# Interface swaps in an antibody Fv against a Pseudomonas DUF551 protein

## The starting interface

The starting design was an antibody Fv modelled on a loop-rich face of a DUF551 domain-containing protein from Pseudomonas. All structures and effects on binding were computed, not measured.

Target sequence: MSDWIKCSERLPPIRQHVLAYRLGRKTNDGPFFAMTCGNEHRPWRYIDGDRCDITPTHWQPLPSPPTE

Starting Fv: VH: QVQLVQSGAEVKKPGASVKVSCKASGYSFLLFGIHWVRQAPGQGLEWMGRIQFGIGITKYAPRLQDRVTMTRDTSTSTVYMELSSLRSEDTAVYYCARLILQTPRLMSVWGQGTTVTVSS VL: DVVMTQSPLSLPVTLGQPASISCKSSQSLVDDNGDNYLNWFQQRPGQSPRRLIYKGSDRASGVPDRFSGSGSGTDFTLKISRVEAEDVGVYYCMQSKETPFTFGQGTRLEIK

Here is the predicted structure of the unmutated complex.
Amino acid sequence: MSDWIKCSERLPPIRQHVLAYRLGRKTNDGPFFAMTCGNEHRPWRYIDGDRCDITPTHWQPLPSPPTE
Amino acid sequence: QVQLVQSGAEVKKPGASVKVSCKASGYSFLLFGIHWVRQAPGQGLEWMGRIQFGIGITKYAPRLQDRVTMTRDTSTSTVYMELSSLRSEDTAVYYCARLILQTPRLMSVWGQGTTVTVSS
Amino acid sequence: DVVMTQSPLSLPVTLGQPASISCKSSQSLVDDNGDNYLNWFQQRPGQSPRRLIYKGSDRASGVPDRFSGSGSGTDFTLKISRVEAEDVGVYYCMQSKETPFTFGQGTRLEIK
Repeated sequence: MSDWIKCSERLPPIRQHVLAYRLGRKTNDGPFFAMTCGNEHRPWRYIDGDRCDITPTHWQPLPSPPTE
Repeated sequence: QVQLVQSGAEVKKPGASVKVSCKASGYSFLLFGIHWVRQAPGQGLEWMGRIQFGIGITKYAPRLQDRVTMTRDTSTSTVYMELSSLRSEDTAVYYCARLILQTPRLMSVWGQGTTVTVSS
Repeated sequence: DVVMTQSPLSLPVTLGQPASISCKSSQSLVDDNGDNYLNWFQQRPGQSPRRLIYKGSDRASGVPDRFSGSGSGTDFTLKISRVEAEDVGVYYCMQSKETPFTFGQGTRLEIK
């Protein structure tokens, strides 16, 4: 089950890789992999460490790795 | 393994434009940014900008933002860097790179470089 | 722009001896989590750069353990415990905390 979490409700744990999405009125961006890196005003970064150009509105955890 | 293969050397006149290609092979780059870094002869490295390949969003160095354009073609796994209004100081080797800045296990990958010579 | 300053700019070293390169930034490179956005690259003669160190101190995959990075915030050091012939080249630090990403001037390591 993949439920999107609103960034306005809570952000993911710091440094956790997540799937992020920006839901806008006319345009959307995503999904893309991202993480948060601190309590700064713009905490979102791509997983390569570069600061996100857009601010996600939603995120969800990545699935657990396969076991088989 | 993952490779970035760049287009060949270019000789240009001042005022012209150059477009350098960078093709990713052996791996999908949809999740990572492709950065462009140049190096003038005998000089250090200068970051020009990057494109986040998967969503096409660009960021340019402020010194170059009026002259540089980066695009990508997802069907061919290729990014392009175009620099317009060329000057002699734009003579350099231009590198594309997947810079892995904070991820512990992935390797950064650099293209072989493309020499651009701007001469009158 | 964050200014990155390397010293020395030229570093002649005897084979088998240690080498040390300093990199200082005009702004702190550490974030709230303690992560440093500082990278070290090596460029051998005639080759593309390759990454040696990320996060100020973590070795990239495939980099020999004679290379080590240390420091935090604004002051960083790259050390080579015993210089080998293949270590000849130019070493760059780069900050990746804020765009535009910026490099130090480079340190040319030579065998004397």

Residues are numbered sequentially along each chain, not by an antibody scheme. H: and L: mark the heavy and light chains, and unprefixed residues belong to the target.

The heavy chain faced an acidic stretch. H:Arg50 formed salt bridges with Asp50 and Asp53, while H:Gln52 and the backbone of H:Gly33 hydrogen-bonded to Asp48. Around them, H:Leu31 lay against Phe33, H:Ile57 against Asp53 and Ile54, and H:Leu101 against Asp48 and Gly49. The light chain met a more basic surface, where L:Asp35 paired with Arg15, L:Glu98 paired with Arg51, and L:Tyr37 hydrogen-bonded to Arg45.

Each mutant was built on and compared with the template, the best design up to that point, beginning with this Fv.

## The loops around Asp48 and Asp50

The first mutant, with asparagine in place of both H:Ile57 and H:Gln102, left predicted affinity about the same. In CDR-H2, H:Asn57 only grazed Asp53 and Ile54, where isoleucine had packed. In CDR-H3, H:Asn102 improved on the glutamine's marginal contacts, resting on Met35 and hydrogen-bonding to the Ile47 backbone. The two effects may have offset each other.

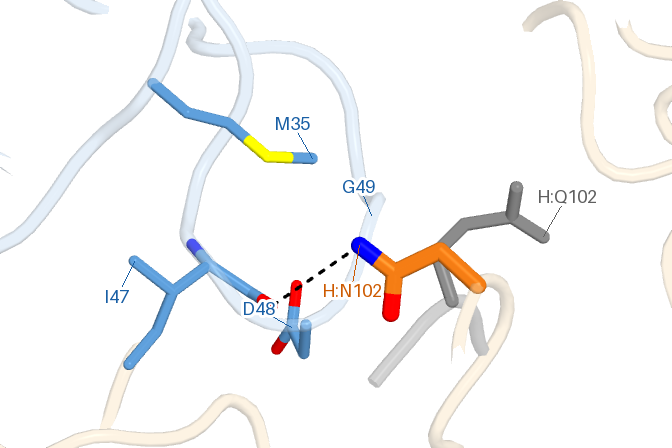
Asparagine (orange) in place of H:Gln102 (gray), with target residues Met35, Ile47, Asp48 and Gly49 in blue. Here and below, any dashes link polar atoms that lie close in one sampled model; the text counts only contacts that most of the models share.

Tyrosine in place of H:Arg50, with lysine in place of H:Thr103, brought a large predicted loss. The mutant could not be placed reliably on the target, so its contacts were unknown. H:Thr103 in CDR-H3 had hardly reached Ile47, which made removal of the CDR-H2 arginine and its salt bridges the likelier cause.

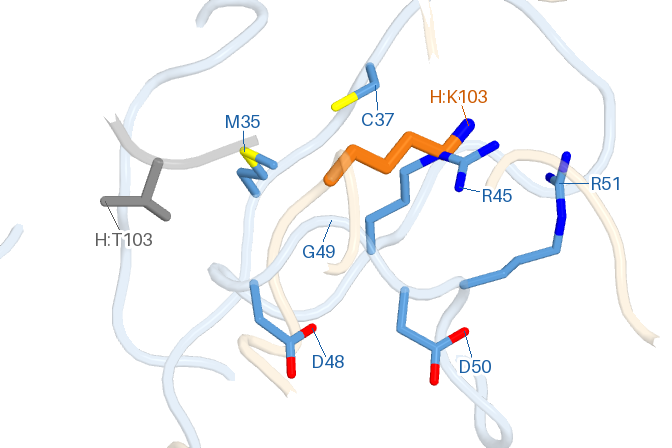
Lysine in place of H:Thr103, superimposed on the template's pose, with Met35, Arg45, Asp48 and Asp50.

With asparagine in place of both H:Arg50 and H:Ile100, the Fv was predicted to bind far worse. Again no dependable pose emerged. H:Ile100 in CDR-H3 had made no consistent contact, whereas a short, neutral amide at H:50 would be a poor substitute for arginine beside two carboxylates.

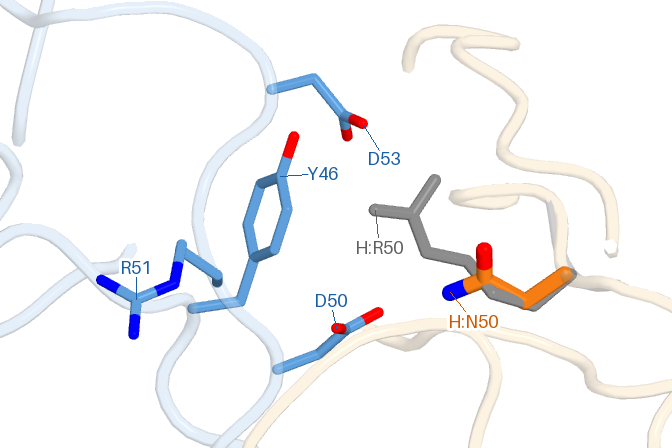
Asparagine in place of H:Arg50, overlaid on the template's pose, with Tyr46, Asp50, Arg51 and Asp53.

Phenylalanine in place of H:Leu101 came out level in the prediction. This CDR-H3 position traded packing against Asp48 and Gly49 for a main-chain hydrogen bond with Asp48, and H:Phe32 settled against Ile47. Such a bond needs no particular side chain, and the ring apparently added little.

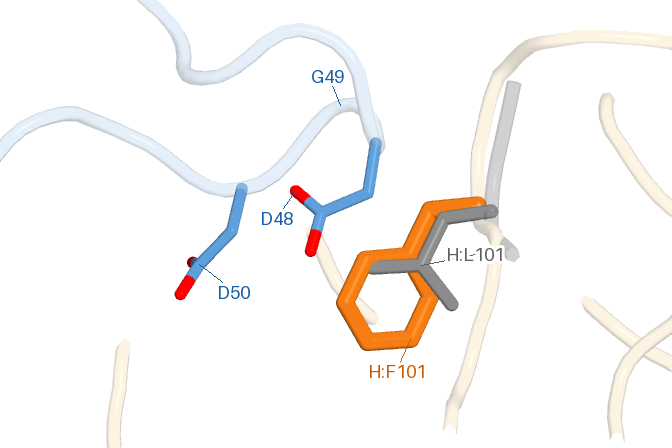
Phenylalanine in place of H:Leu101, with Asp48, Gly49 and Asp50.

Tyrosine in place of H:Gln102 and tryptophan in place of L:Phe101 together made little predicted difference. The tyrosine reached His17 and Met35, while the tryptophan in CDR-L3 kept the contact with Asp50 and extended it to Asp48. Broader aromatic contact thus seemed insufficient here.

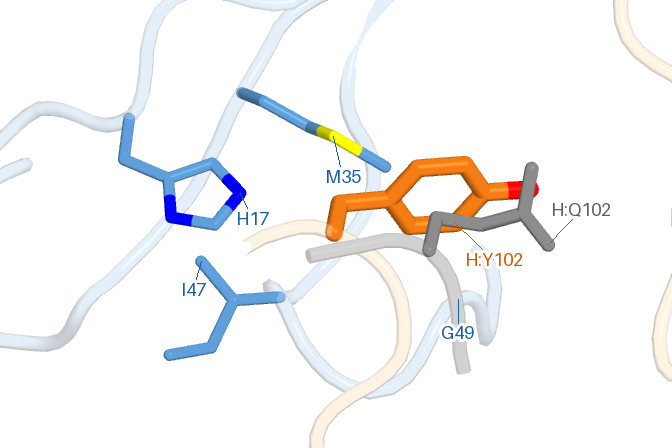
Tyrosine in place of H:Gln102, with His17, Met35, Ile47 and Gly49, and the template overlaid on the mutant's pose.

Isoleucine in place of H:Phe32 was predicted to bind about as well as the template. The branched side chain in CDR-H1 sat against Ile47 and Asp48, which the ring had only brushed, but this closer fit gave no evident advantage. The starting design remained the template.

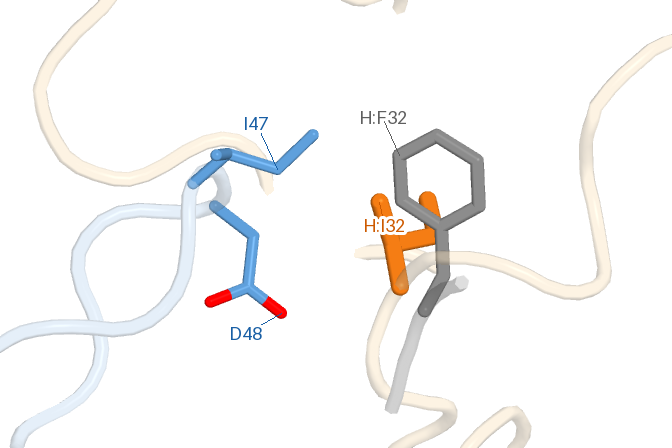
Isoleucine in place of H:Phe32, with Ile47 and Asp48.

## CDR-L1 and the loop around Glu40

Serine in place of L:Asp32, with aspartate in place of L:Ala60, produced a predicted gain. L:Asp32 had hydrogen-bonded to the Asn39 backbone but lay close to the negative charge of Glu40. Serine gave up that bond and only skimmed Gly38 and Asn39. Because L:60 in CDR-L2 had no persistent contact in either form, relief of repulsion was the plausible explanation, although neither swap was tested alone. Both entered the template.

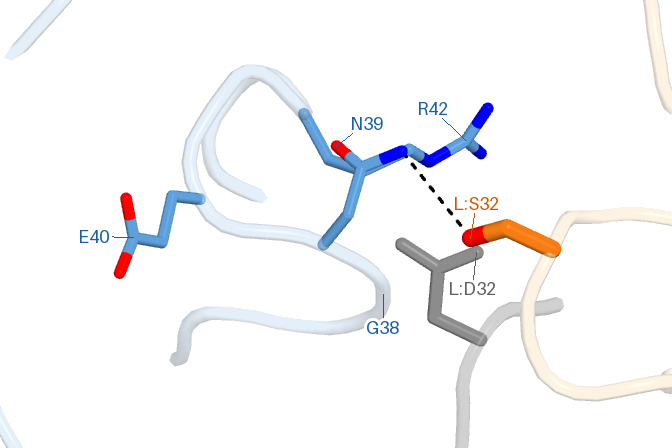
Serine in place of L:Asp32, with Gly38, Asn39, Glu40 and Arg42.

Predicted affinity was lower with threonine in place of L:Asp31 and asparagine in place of L:Asp35. The salt bridge from L:Asp35 to Arg15 disappeared, and L:31, previously without regular contact, gained only glancing approaches to Glu40 and Arg51. Removing two acids probably weakened attraction to this arginine-rich surface.

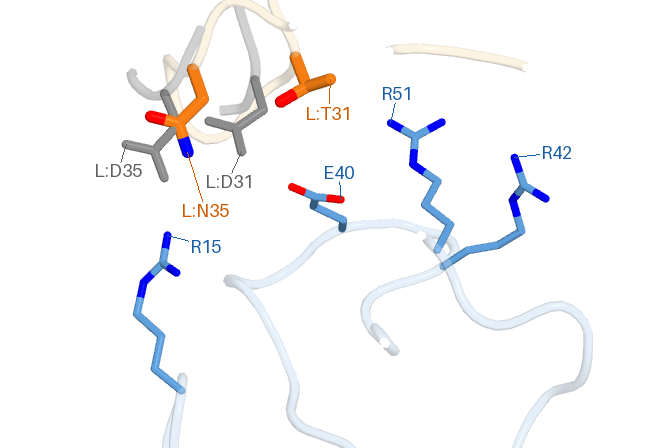
Threonine in place of L:Asp31 and asparagine in place of L:Asp35, with Arg15, Glu40, Arg42 and Arg51.

## CDR-H2 and CDR-L3

Arginine in place of H:Ile57 was predicted to destabilize the complex. It retained the packing against Asp53 and Ile54 and formed a salt bridge with Asp29, but also approached the like-charged Arg22. The Fv shifted, and CDR-H1 lost contacts, including the bond from H:Gly33 to Asp48. These costs appeared to outweigh the new pairings.

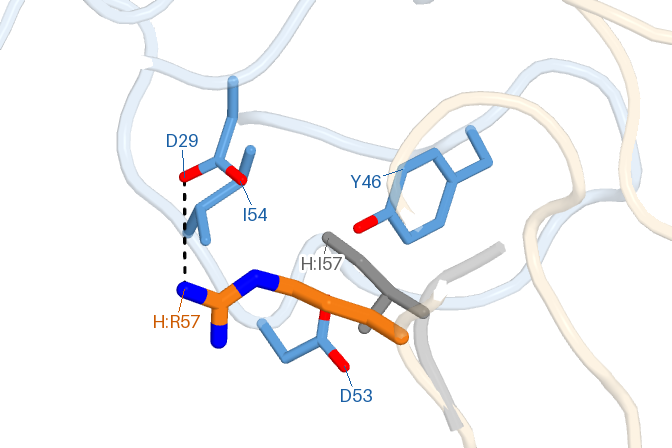
Arginine in place of H:Ile57, with Asp29, Tyr46, Asp53 and Ile54.

A mutant with tyrosine in place of H:Arg50 and isoleucine in place of H:Leu101 came out far behind in the prediction. Its position on the target was uncertain. The leucine swap was conservative and affected a residue that by then scarcely met Asp48, so suspicion fell again on the missing arginine.

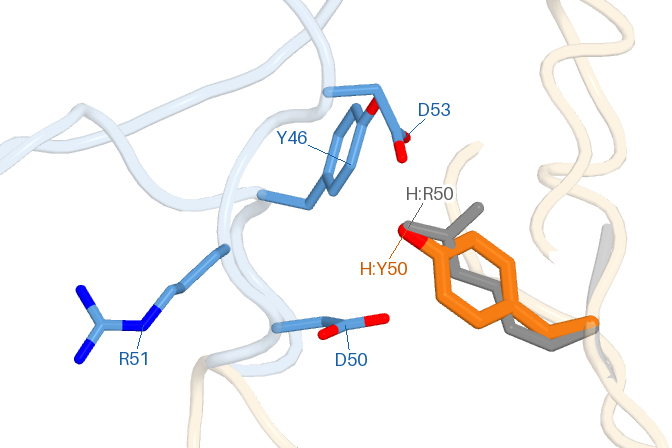
Tyrosine in place of H:Arg50, set onto the template's pose, with Tyr46, Asp50, Arg51 and Asp53.

With tryptophan in place of L:Gly34 and glutamate in place of L:Lys97, predicted affinity was higher. The CDR-L3 lysine had sat at the fringe of Arg51, whereas glutamate formed salt bridges with Arg45 and Arg51 and a backbone hydrogen bond to the latter. L:Asp31 also paired with Arg45, and L:Glu98 with Arg42. Neither residue at L:34 in CDR-L1 engaged the target consistently, which pointed to the charge reversal without isolating it. Both swaps were carried forward.

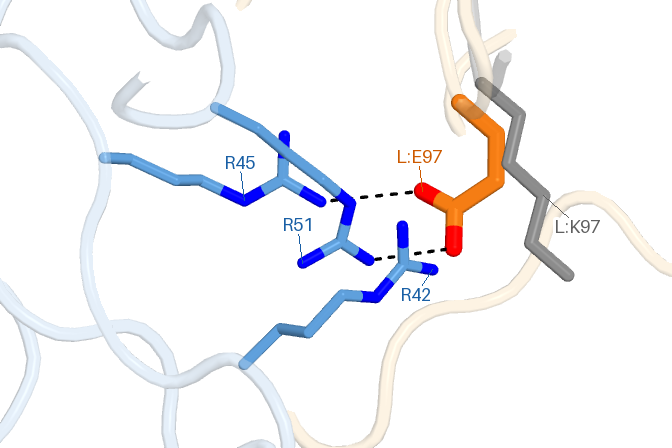
Glutamate in place of L:Lys97, with Arg42, Arg45 and Arg51.

## CDR-H2 and the light-chain contacts near Arg15

Arginine in place of H:Gln52, combined with aspartate in place of L:Asn33, gave no clear predicted change. The arginine stayed against Tyr46 and exchanged a hydrogen bond to Asp48 for salt bridges with Asp48 and Asp50. The CDR-L1 aspartate kept the backbone bond to Arg15 while its packing moved to Cys37. The cost of stripping water from the added charges may have cancelled their benefit.

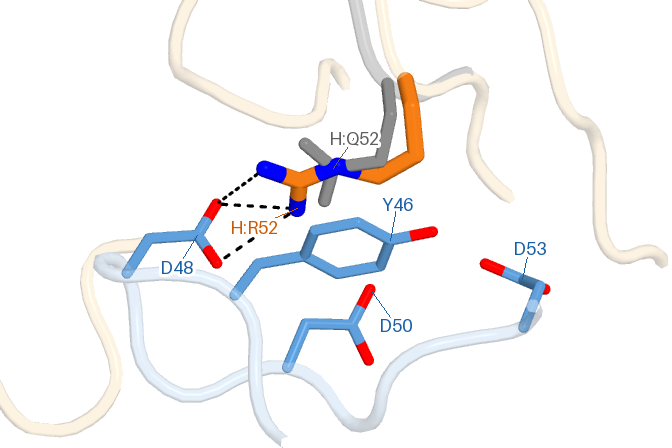
Arginine in place of H:Gln52, with Tyr46, Asp48, Asp50 and Asp53.

On its own, aspartate in place of L:Asn33 was neutral in the prediction. It again packed against Cys37 instead of Arg15. Its hydrogen bonds to both ran through its backbone, perhaps explaining why the side-chain charge mattered little.

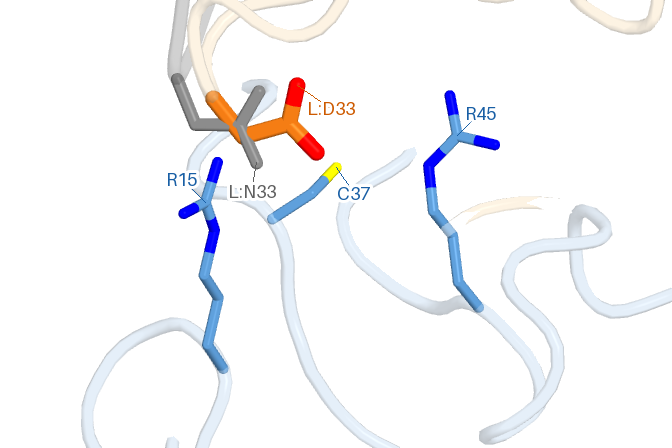
Aspartate in place of L:Asn33, with Arg15, Cys37 and Arg45.

Leucine in place of H:Gln52 left predicted binding essentially unchanged. The hydrogen bond to Asp48 was lost, but contact with Tyr46 survived, and H:Ile100 closed onto Asp48 and Asp50. Glutamine, arginine and leucine all lay against Tyr46, suggesting that this packing mattered more than polarity.

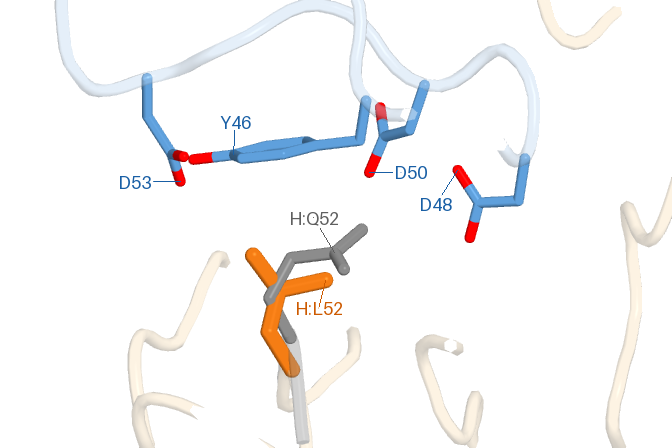
Leucine in place of H:Gln52, with Tyr46, Asp48, Asp50 and Asp53.

Histidine in place of H:Arg50 and serine in place of L:Asn33 were together predicted to destabilize the complex severely. Histidine, shorter and mostly uncharged, touched and hydrogen-bonded to Asp50 but reproduced neither salt bridge. Serine lost the backbone bond and packing with Arg15, and L:Lys55 came near that like charge. Either swap could have contributed, though the result matched those of the other mutants lacking H:Arg50.

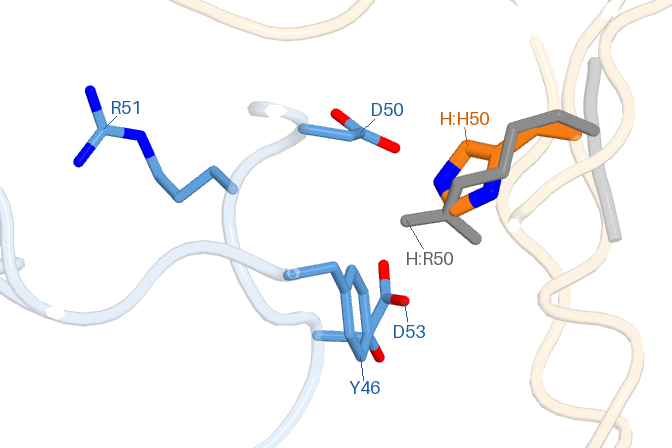
Histidine in place of H:Arg50, with Tyr46, Asp50, Arg51 and Asp53.

Methionine in place of L:Ser32, with tyrosine in place of L:Asp35, roughly tied with the template in the prediction. The serine had by now formed a hydrogen bond to the Gly38 backbone, whereas methionine simply lay along Gly38 and Asn39. Tyrosine replaced the salt bridge to Arg15 with packing on that residue, so added surface contact may have compensated for the lost polar bonds. Neither swap was kept.

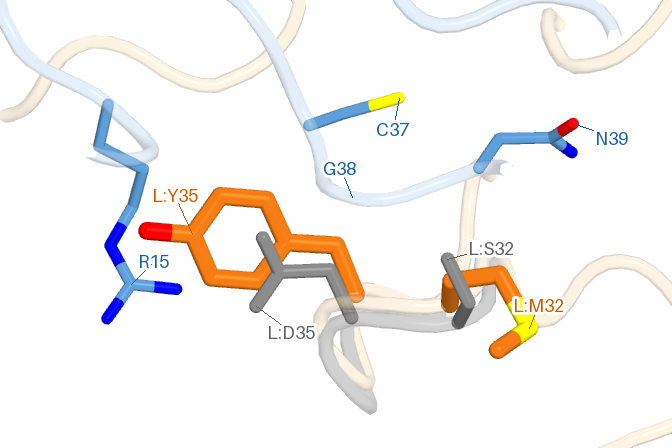
Methionine in place of L:Ser32 and tyrosine in place of L:Asp35, with Arg15, Cys37, Gly38 and Asn39.

Valine in place of H:Phe53 came out ahead in the prediction and was retained. Neither side chain at this CDR-H2 position made lasting contact with the target, although nearby H:Ile55 regained a contact with Asp29. The smaller residue may have let the loop settle, but direct contacts did not explain the result.

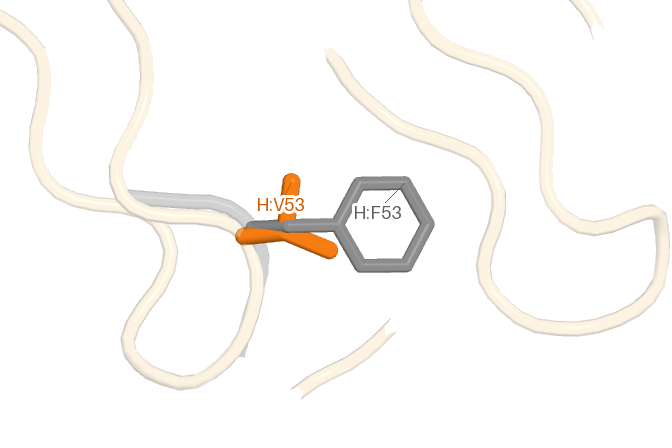
Valine in place of H:Phe53, with no target residue near enough to be drawn.

## The interface as a whole

This last mutant was the best of the series, with a confidently modelled interface, and was predicted to bind far better than the starting Fv. It carried H:Val53, L:Ser32, L:Trp34, L:Asp60 and L:Glu97.

Final Fv: VH: QVQLVQSGAEVKKPGASVKVSCKASGYSFLLFGIHWVRQAPGQGLEWMGRIQVGIGITKYAPRLQDRVTMTRDTSTSTVYMELSSLRSEDTAVYYCARLILQTPRLMSVWGQGTTVTVSS VL: DVVMTQSPLSLPVTLGQPASISCKSSQSLVDSNWDNYLNWFQQRPGQSPRRLIYKGSDRDSGVPDRFSGSGSGTDFTLKISRVEAEDVGVYYCMQSEETPFTFGQGTRLEIK

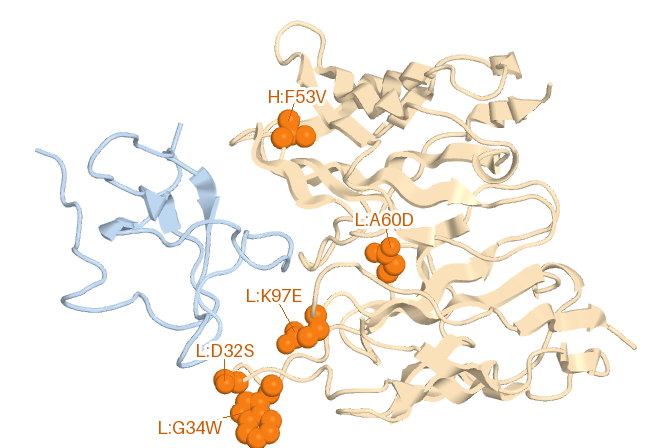
The final complex, with the target in pale blue, the Fv in pale orange and side chains that differ from the start as orange spheres.

The predictions favored a binder that matched both charged regions of the target. The acidic side called for arginine at H:50, opposite Asp50 and Asp53. Every mutant without it fell far behind, though each also carried a second swap. Around it, the favored arrangement had the H:Gly33 backbone bonded to Asp48, hydrophobic packing from H:31, H:32, H:55, H:57 and H:100, a side chain at H:52 able to lie against Tyr46, and valine rather than phenylalanine at H:53.

On the basic side, the predictions favored carboxylates at L:31, L:97 and L:98 facing Arg42, Arg45 and Arg51, with L:Tyr37 against Arg45 and an aspartate, or possibly a tyrosine, at L:35 for Arg15. A neutral residue appeared preferable at L:32, near Glu40. Larger aromatics at H:101, H:102 and L:101 offered no clear predicted benefit. The changes to avoid were removing H:Arg50, placing arginine at H:57 near Arg22, and neutralizing L:Asp31 and L:Asp35 together.